Scientist: The target is a molybdopterin binding motif from Eubacteriales, possibly one domain of a larger protein. Its sequence is: MERYGAVSSQTAIEMAEGVKKIASTDIGIAVTGIAGPDGGTDEKPVGLIYIALAHNSGTETRELRLTGNRIRIRNMTSLNAFDMIRKYVMKMKG

The starting design, an 84-residue minibinder, is: HKVVVKANFKEFVEEIFGFLSEDDDDGLRKGIMVNLKKRILIIRAGRIEYEVPHKSKEELVKDLDEMLKKIAENAKKLLEEEFQ

Structure prediction before any mutation:
């Protein structure tokens, strides 16, 4: 499951595809990252977030490099996750 | 033991906004799912799962747009508080 480390696009992809499959839904979204205030490194600092949106034709990702305190980072992460859903659903016909 | 909360959009906005912002999880226990056949948006963090119905794909987009605006407003307030 974590061949690329817990905070990586591949982990986010695997998690999103997993929740979609287990829940038998059309869209699954998962997030991994470091909201802080601790847990960051020089390579993977606080504010590094990967979001994946799994759908029936594939999986899309975003990498975020956010600033601010833990609350703001989690808030901006949520904003991006719902924006990904909104944009995907807007593209769908029917 | 999972707790399922069924909420309309307005109730959900109040809960999810604080819920996502103040959750102490590492981010690996959160999931957002959409079941378009049942017309349900599902948000899970830890043992709590919100189920938020929508009437159509168009309504879902409208609801998400409204939610994005409220989340953005809160994020702006948090930034302003940091600069005081």
């Amino acid at each position: 499951m974590e061949r690329y480390g817990a905070v990586s696009s591949q982990t986010a992809i695997e998690m999103a595809e997993g929740v979609k499959k287990i829940a038998s839904t059309d869209i699954g979204i998962a997030v991994t990252g470091i909201a802080g205030p601790d847990g960051g490194t020089d390579e993977k600092p606080v504010g590094l977030i990967y979001i994946a949106l799994a759908h029936n034709s594939g999986t899309e990702t975003r990498e975020l490099r956010l600033t601010g305190n833990r609350i703001r980072i989690r808030n901006m992460t949520s904003l991006n996750a719902f924006d990904m859903i909104r944009k995907y659903v807007m593209k769908m016909k029917g | 033991h999972k707790v399922v909360v069924k909420a309309n959009f307005k109730e959900f906005v109040e809960e999810i906004f604080g819920f996502l912002s103040e959750d102490d999880d590492d981010g690996l226990r959160k999931g957002i799912m959409v079941n378009l056949k049942k017309r349900i948006l599902i948000i899970r963090a830890g043992r709590i799962e919100y189920e938020v119905p929508h009437k159509s794909k168009e309504e879902l987009v409208k609801d998400l747009d409204e939610m994005l605006k409220k989340i953005a407003e809160n994020a702006k307030k948090l930034l302003e508080e940091e600069f005081q």

Where does it sit?

Colleague: On a site formed by the target's helix from Arg70 to Met90 and the neighbouring strand that begins at Asp26. The binder's second strand pairs with that strand, while its second helix lies along the target's helix. Every structure and binding effect here is computed, and none is measured.

Scientist: Take the binder mutant with Leu20 to Ala in the first helix and Glu82 to Ile in the second.

Colleague: It is expected to hurt. Leu20 rests on the target's Ser78 and makes a backbone hydrogen bond to its Arg74, whereas alanine only grazes Arg74. Isoleucine still meets the target's Asn69 but cannot keep glutamate's hydrogen bonds to it. Either loss could be responsible, and the starting design stays the running best.

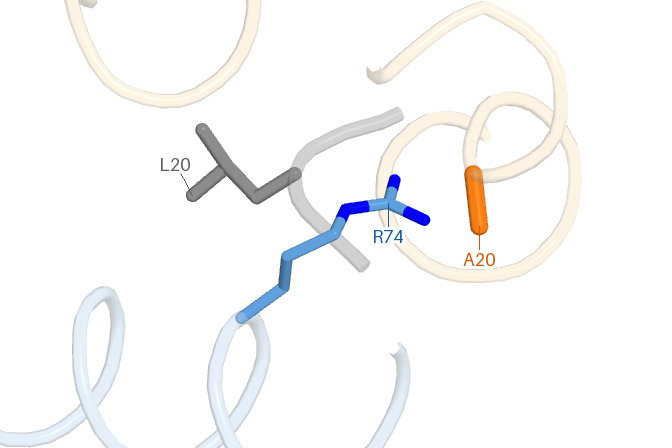
Leu20 to Ala near the target's Arg74, with the old binder overlaid on the new pose, the old side chain gray, the new one orange and target residues blue. These views use one predicted model apiece and draw its polar contacts as dashes; some don't hold up in repeat predictions, and the text doesn't count them.

Scientist: What about Glu22 to Thr in the first helix, with Leu68 to Ile in the second?

Colleague: That pair is expected to help, and becomes the running best. Neither residue at 22 holds a lasting contact, and Ile68 meets the same target residues as leucine: Leu79, Phe82, Asp83 and Arg86. The binder's Gly18 gains a backbone hydrogen bond to the target's Arg74. A subtly better fit is plausible, but this mutant cannot assign the credit.

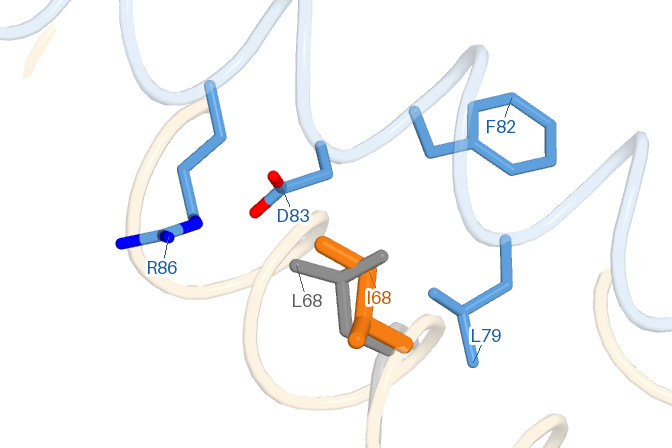
Leu68 to Ile among the target's Leu79, Phe82, Asp83 and Arg86.

Scientist: And Gly18 to Ser in the first helix, Ile32 to Met in the second strand, and Leu79 to Ala in the second helix?

Colleague: Together they are expected to hurt badly, so none is kept. The binder moves on the target, and Ser18 lacks glycine's bond to Arg74. Ile32 pairs its backbone with the target's Ile29 and touches Ile29, Phe82 and Ile85, while methionine retains only Phe82. The binder's position 79 is marginal either way. Weakened strand pairing is a likely contributor.

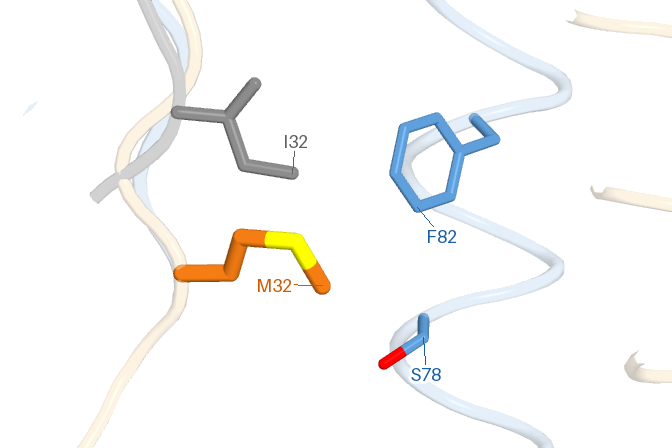
Ile32 to Met beside the target's Ser78 and Phe82, with the old binder overlaid on the new pose.

Scientist: What does Val61 to Leu do, in the second helix?

Colleague: Alone, it is expected to hurt a great deal, and valine stays. Both side chains lie against the target's Val89 and Met90. Farther off, the binder's first helix rearranges its bonds to the target's Arg74, and its Phe17 leaves the target's Asn75. Perhaps the longer leucine crowds a snug spot, though its own contacts don't show that.

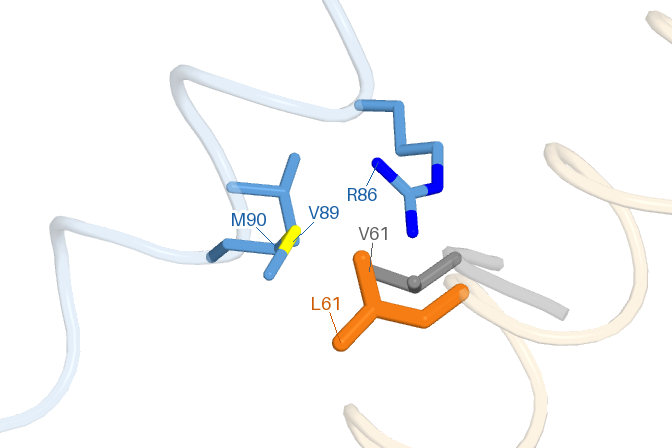
Val61 to Leu near the target's Arg86, Val89 and Met90.

Scientist: How about Asp24 to Gln, in the loop after the first helix, with Ile32 to Phe?

Colleague: This mutant is expected to hurt and is set aside. Position 24 loses a faint contact with the target's Gly33. Phe32 preserves the backbone pairing with the target's Ile29, but trades Phe82 and Ile85 for Ala81, and the binder settles differently. The ring may fit poorly where the compact isoleucine sits.

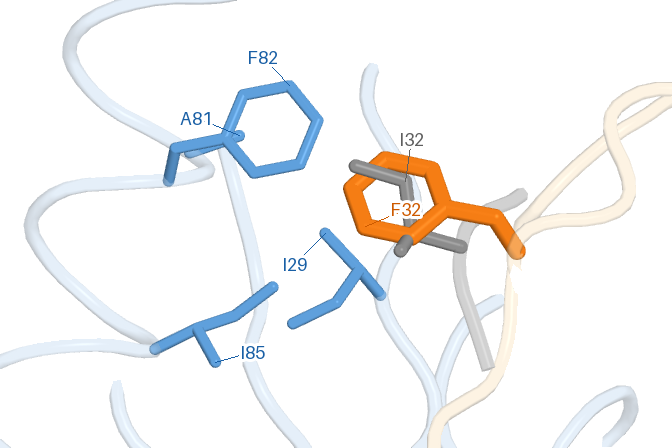
Ile32 to Phe among the target's Ile29, Ala81, Phe82 and Ile85.

Scientist: Suppose Ile68 goes back to Leu, with Thr22 left in place.

Colleague: The reversal is expected to hurt, so Ile68 stays, now with evidence of its own. Leucine keeps the target's Leu79, Phe82 and Asp83 but misses Arg86. Since leucine does reach Arg86 in the starting design, I suspect isoleucine's branching near the backbone matters more than that contact.

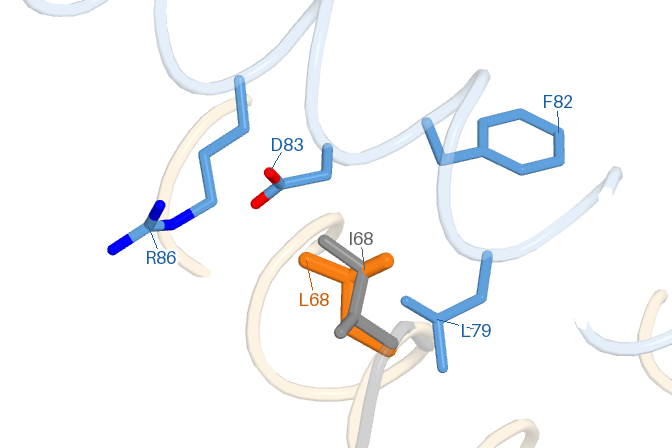
Ile68 to Leu beside the target's Leu79, Phe82, Asp83 and Arg86.

Scientist: What about Leu20 to Val?

Colleague: It is expected to make little difference, and the running best stands. The shorter valine keeps the target's Val31 but lets go of Thr77 and Ser78. New polar contacts, including a salt bridge from the binder's Asp24 to the target's Arg70, may compensate.

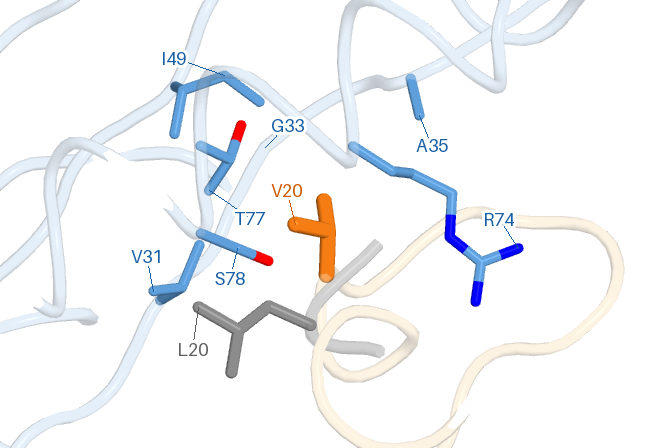
Leu20 to Val near the target's Val31, Arg74, Thr77 and Ser78.

Scientist: And Phe17 to Leu in the first helix, with Met33 to Ser in the second strand?

Colleague: No real change is expected, and neither is carried forward. Leu17 only brushes the target's Asn75, where phenylalanine sits firmly. Ser33 keeps the target's Thr25 but gives up methionine's reach to Val19 and Ala23. Those contacts appear dispensable here.

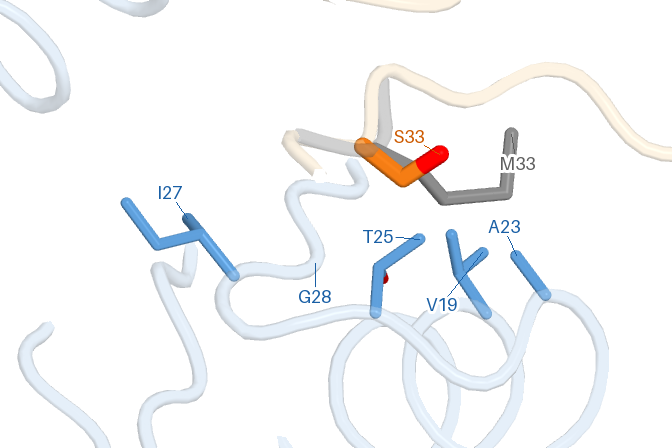
Met33 to Ser near the target's Val19, Ala23 and Thr25.

Scientist: What happens with Gly31 to Phe, also in the second strand?

Colleague: That substitution is expected to help, giving a new running best. Glycine has no side chain and hardly meets the target's Ile29, whereas the ring lies against its Val19 and Ala30. The binder's Leu28 also gains the target's Gly33, Ala35 and Ile49, although a few contacts elsewhere drop away. Phenylalanine probably covers unused hydrophobic surface, and may steady the strand better than flexible glycine.

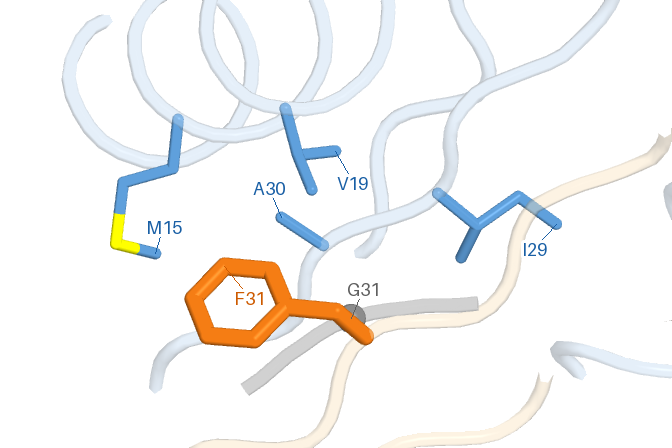
Gly31 to Phe among the target's Met15, Val19, Ile29 and Ala30.

Scientist: Now try Thr22 to Glu and Phe31 to Leu, plus Lys57 to Leu in the second helix.

Colleague: The combination is expected to hurt, and is dropped. Position 22 keeps the backbone bond it now makes to the target's Arg74, and Leu31 still reaches Val19 and Ala30. Leu57 stays on the target's Val89 and meets Lys93, but loses lysine's hydrogen bond to the Gly94 backbone. That loss or the smaller side chain at 31 could matter.

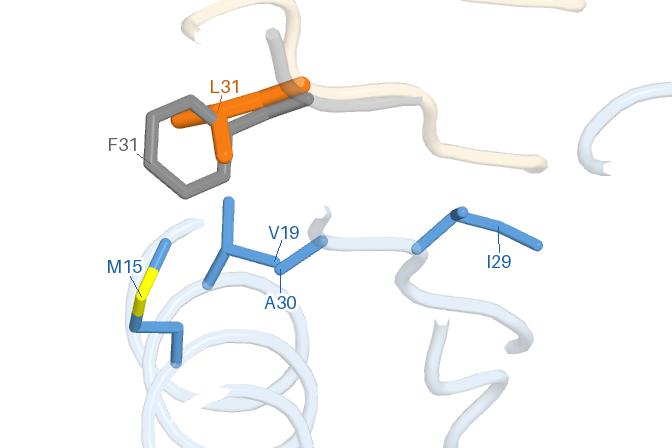
Phe31 to Leu near the target's Met15, Val19, Ile29 and Ala30.

Scientist: What of Pro53 to Asp, in the fourth strand?

Colleague: It is expected to hurt severely, so proline stays. Neither residue makes a sustained contact with the target, yet the binder's Leu28 loses the target's Gly33, Ala35 and Ile49. Direct contacts can't explain this. Proline restricts the backbone, so it may hold the binder in a suitable shape.

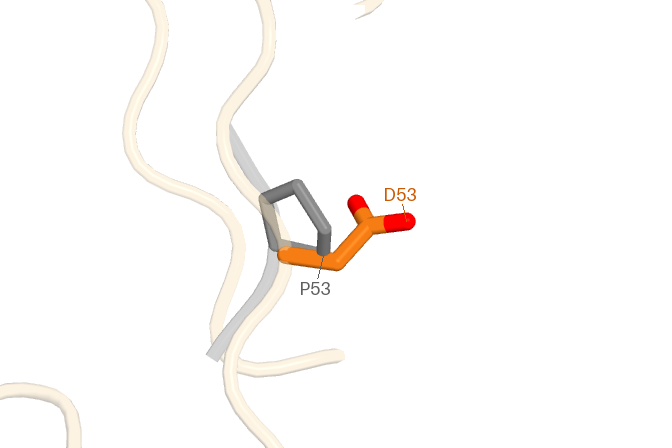
Pro53 to Asp, with no target residue near enough to draw.

Scientist: And Phe17 to Glu, with Leu64 to Gln in the second helix?

Colleague: These are expected to hurt heavily and are discarded. The mutant has no reliable predicted placement, so its contacts can't be read. In the running best, Phe17 only skims the target's Asn75, while Leu64 nestles against Phe82, Ile85 and Arg86. A polar amide on that largely greasy patch is my main suspect, though Glu17 could contribute.

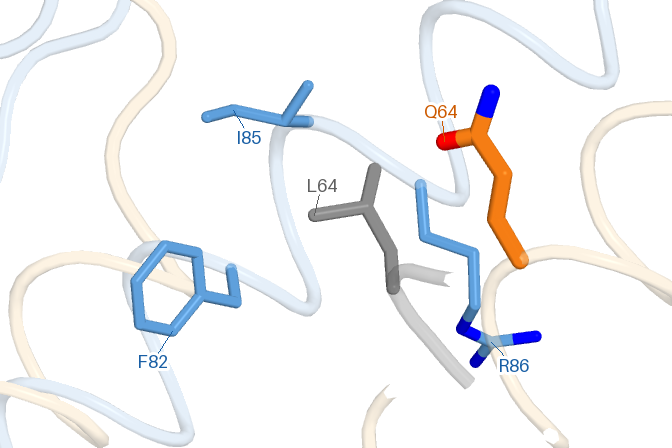
Leu64 to Gln by the target's Phe82, Ile85 and Arg86, with the mutant overlaid on the earlier pose.

Scientist: Consider Arg29 to Met in the second strand, Arg44 to Ile in the third, and Lys76 to Glu in the second helix.

Colleague: The expected effect is about neutral, leaving the running best unchanged. Met29 swaps a slight touch on the target's Val31 for contact with Ser78 and Phe82. Ile44 loses a faint contact with the target's Val19, and position 76 remains at the fringe of its Arg72. Added hydrophobic contact brings no net gain here.

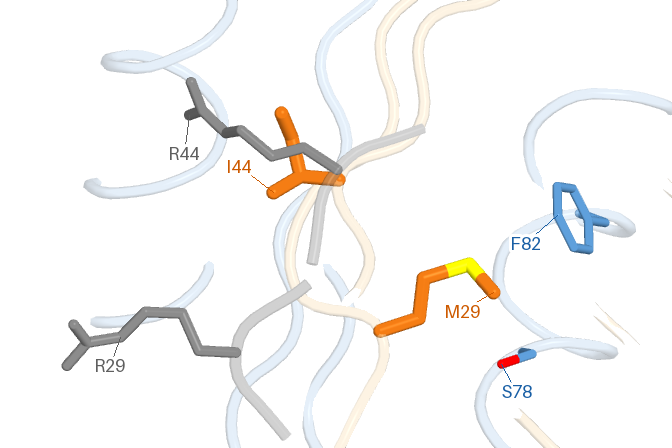
Arg29 to Met and Arg44 to Ile, with the target's Ser78 and Phe82 drawn and the old binder overlaid on the new pose.

Scientist: What about Arg29 to Tyr, Val34 to Ser and Asn35 to Asp, all in the second strand?

Colleague: They are expected to hurt and aren't kept. Tyr29 gains the target's Met15 and Thr32, and Ser34 preserves valine's backbone bonds to Asp26 and Ile27. But Asp35 puts a negative charge near the target's Asp26, where asparagine is neutral. Repulsion is a reasonable guess, as is serine's poorer match to the hydrophobic Ile27.

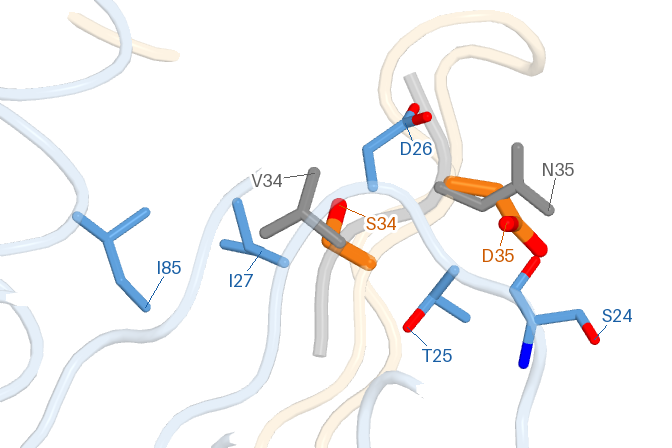
Val34 to Ser and Asn35 to Asp near the target's Thr25, Asp26 and Ile27.

Scientist: And Gly27 to Leu in the second strand, Leu36 to Phe in the loop after it, and Ala75 to Leu in the second helix?

Colleague: This set is expected to help, and becomes the running best. Leu27 reaches the target's Tyr4, where glycine only grazes Arg70. Phe36 keeps leucine's contacts with the target's Asp26 and Met92 and adds Ile27 and Val89. Leu75 turns alanine's light touches on the target's Arg72, Asn75 and Met76 into firm ones. Each larger side chain seems to cover more surface, but their shares can't be separated.

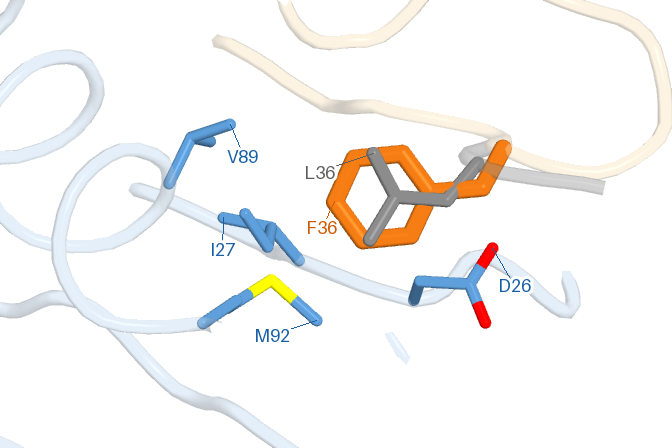
Leu36 to Phe among the target's Asp26, Ile27, Val89 and Met92.

Scientist: What does Ile43 to Val do, in the third strand?

Colleague: It is expected to leave things much as they are, so isoleucine remains. Both touch the target's Phe82, suggesting that the extra carbon adds little.

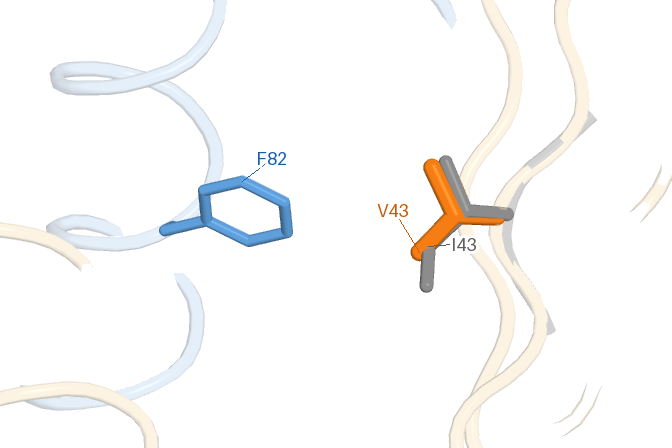
Ile43 to Val beside the target's Phe82.

Scientist: How about Phe12 to Met and Ser21 to Glu in the first helix, with Ile68 to Arg?

Colleague: That mutant is expected to hurt and is passed over. Position 12 stays clear of the target, and Glu21 loses serine's hydrogen bond to the target's Asn75. Arg68 keeps the target's Leu79 but leaves Phe82 and Asp83, and brings positive charge close to Arg86. A new salt bridge from the binder's Asp65 to that arginine apparently isn't enough to compensate.

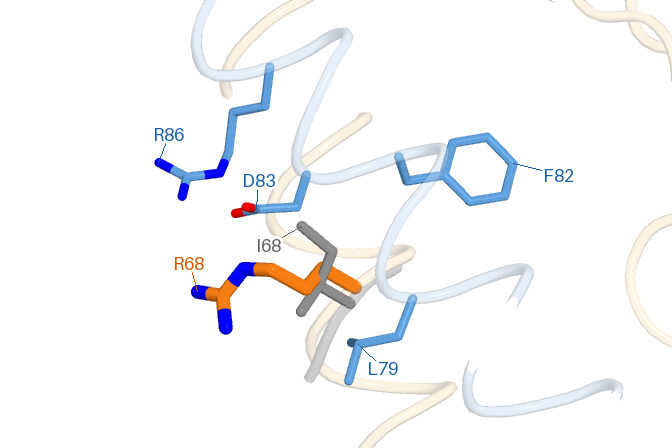
Ile68 to Arg near the target's Leu79, Phe82, Asp83 and Arg86.

Scientist: And Asp23 to Asn and Lys37 to Tyr, both in loops, with Arg44 to Met?

Colleague: They are expected to hurt greatly, and none is adopted. The predicted placement is too uncertain to show new contacts. In the running best, Asp23 makes backbone hydrogen bonds to the target's Arg70 and Arg74, while Lys37 and Arg44 only brush its Asp26 and Val19, respectively. Removing a negative charge beside those arginines may be the cause, but it isn't isolated.

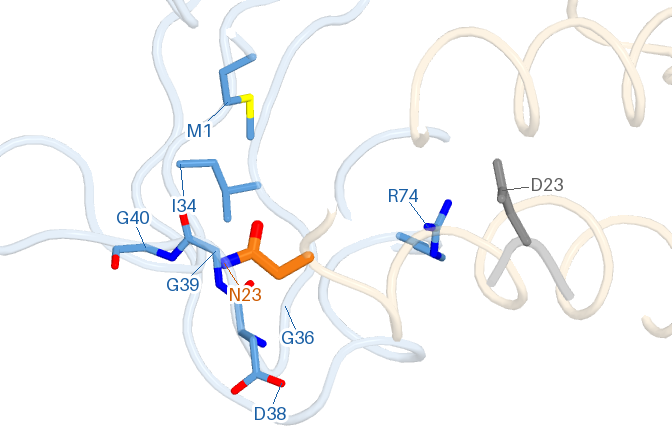
Asp23 to Asn near the target's Gly36, Asp38 and Arg74, with the mutant overlaid on the earlier pose.

Scientist: Which design is best overall, then?

Colleague: The one carrying Glu22 to Thr, Gly27 to Leu, Gly31 to Phe, Leu36 to Phe, Leu68 to Ile and Ala75 to Leu. It is predicted to be far better than the start, with a confidently modelled interface. Its sequence is: HKVVVKANFKEFVEEIFGFLSTDDDDLLRKFIMVNFKKRILIIRAGRIEYEVPHKSKEELVKDLDEMIKKIAENLKKLLEEEFQ

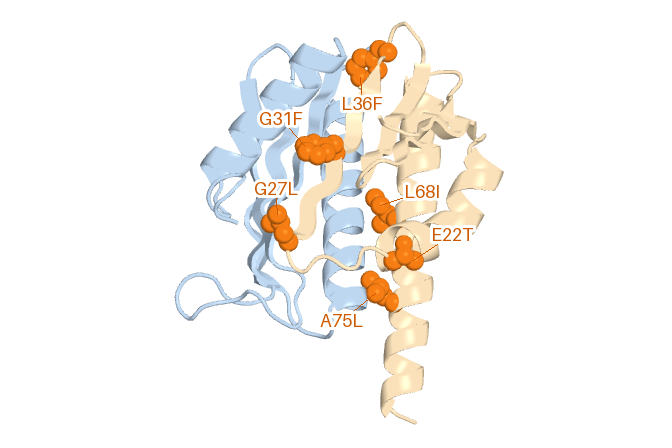
The final complex, with the target pale blue, the binder pale orange and side chains that differ from the start as orange spheres.

Scientist: So what does this target want from a binder?

Colleague: The predictions favor a strand whose backbone pairs with the target's, through binder positions 28, 30, 32 and 34, alongside well-fitted hydrophobic side chains. The binder's Ile32, Ile43, Leu64, Met67, Ile68 and Ile71 gather around the target's Phe82. Single substitutions support phenylalanine over glycine at 31, valine over leucine at 61, and isoleucine over leucine at 68. Larger hydrophobic residues at 27, 36 and 75 are favored as a group. In the polar region, the best design keeps its acidic loop, Asp23 to Asp26, by the target's Arg70 and Arg74, with Ser21 bonding to the target's Asn75 and Glu82 to its Asn69.

The predictions argue against extra length at binder position 61 and against aspartate in place of Pro53, even though it lies off the interface. Less certainly, since these changes come with others, they disfavor replacing Ile32, making 64 polar, neutralising Asp23, and placing like charges beside the target's Asp26 or Arg86.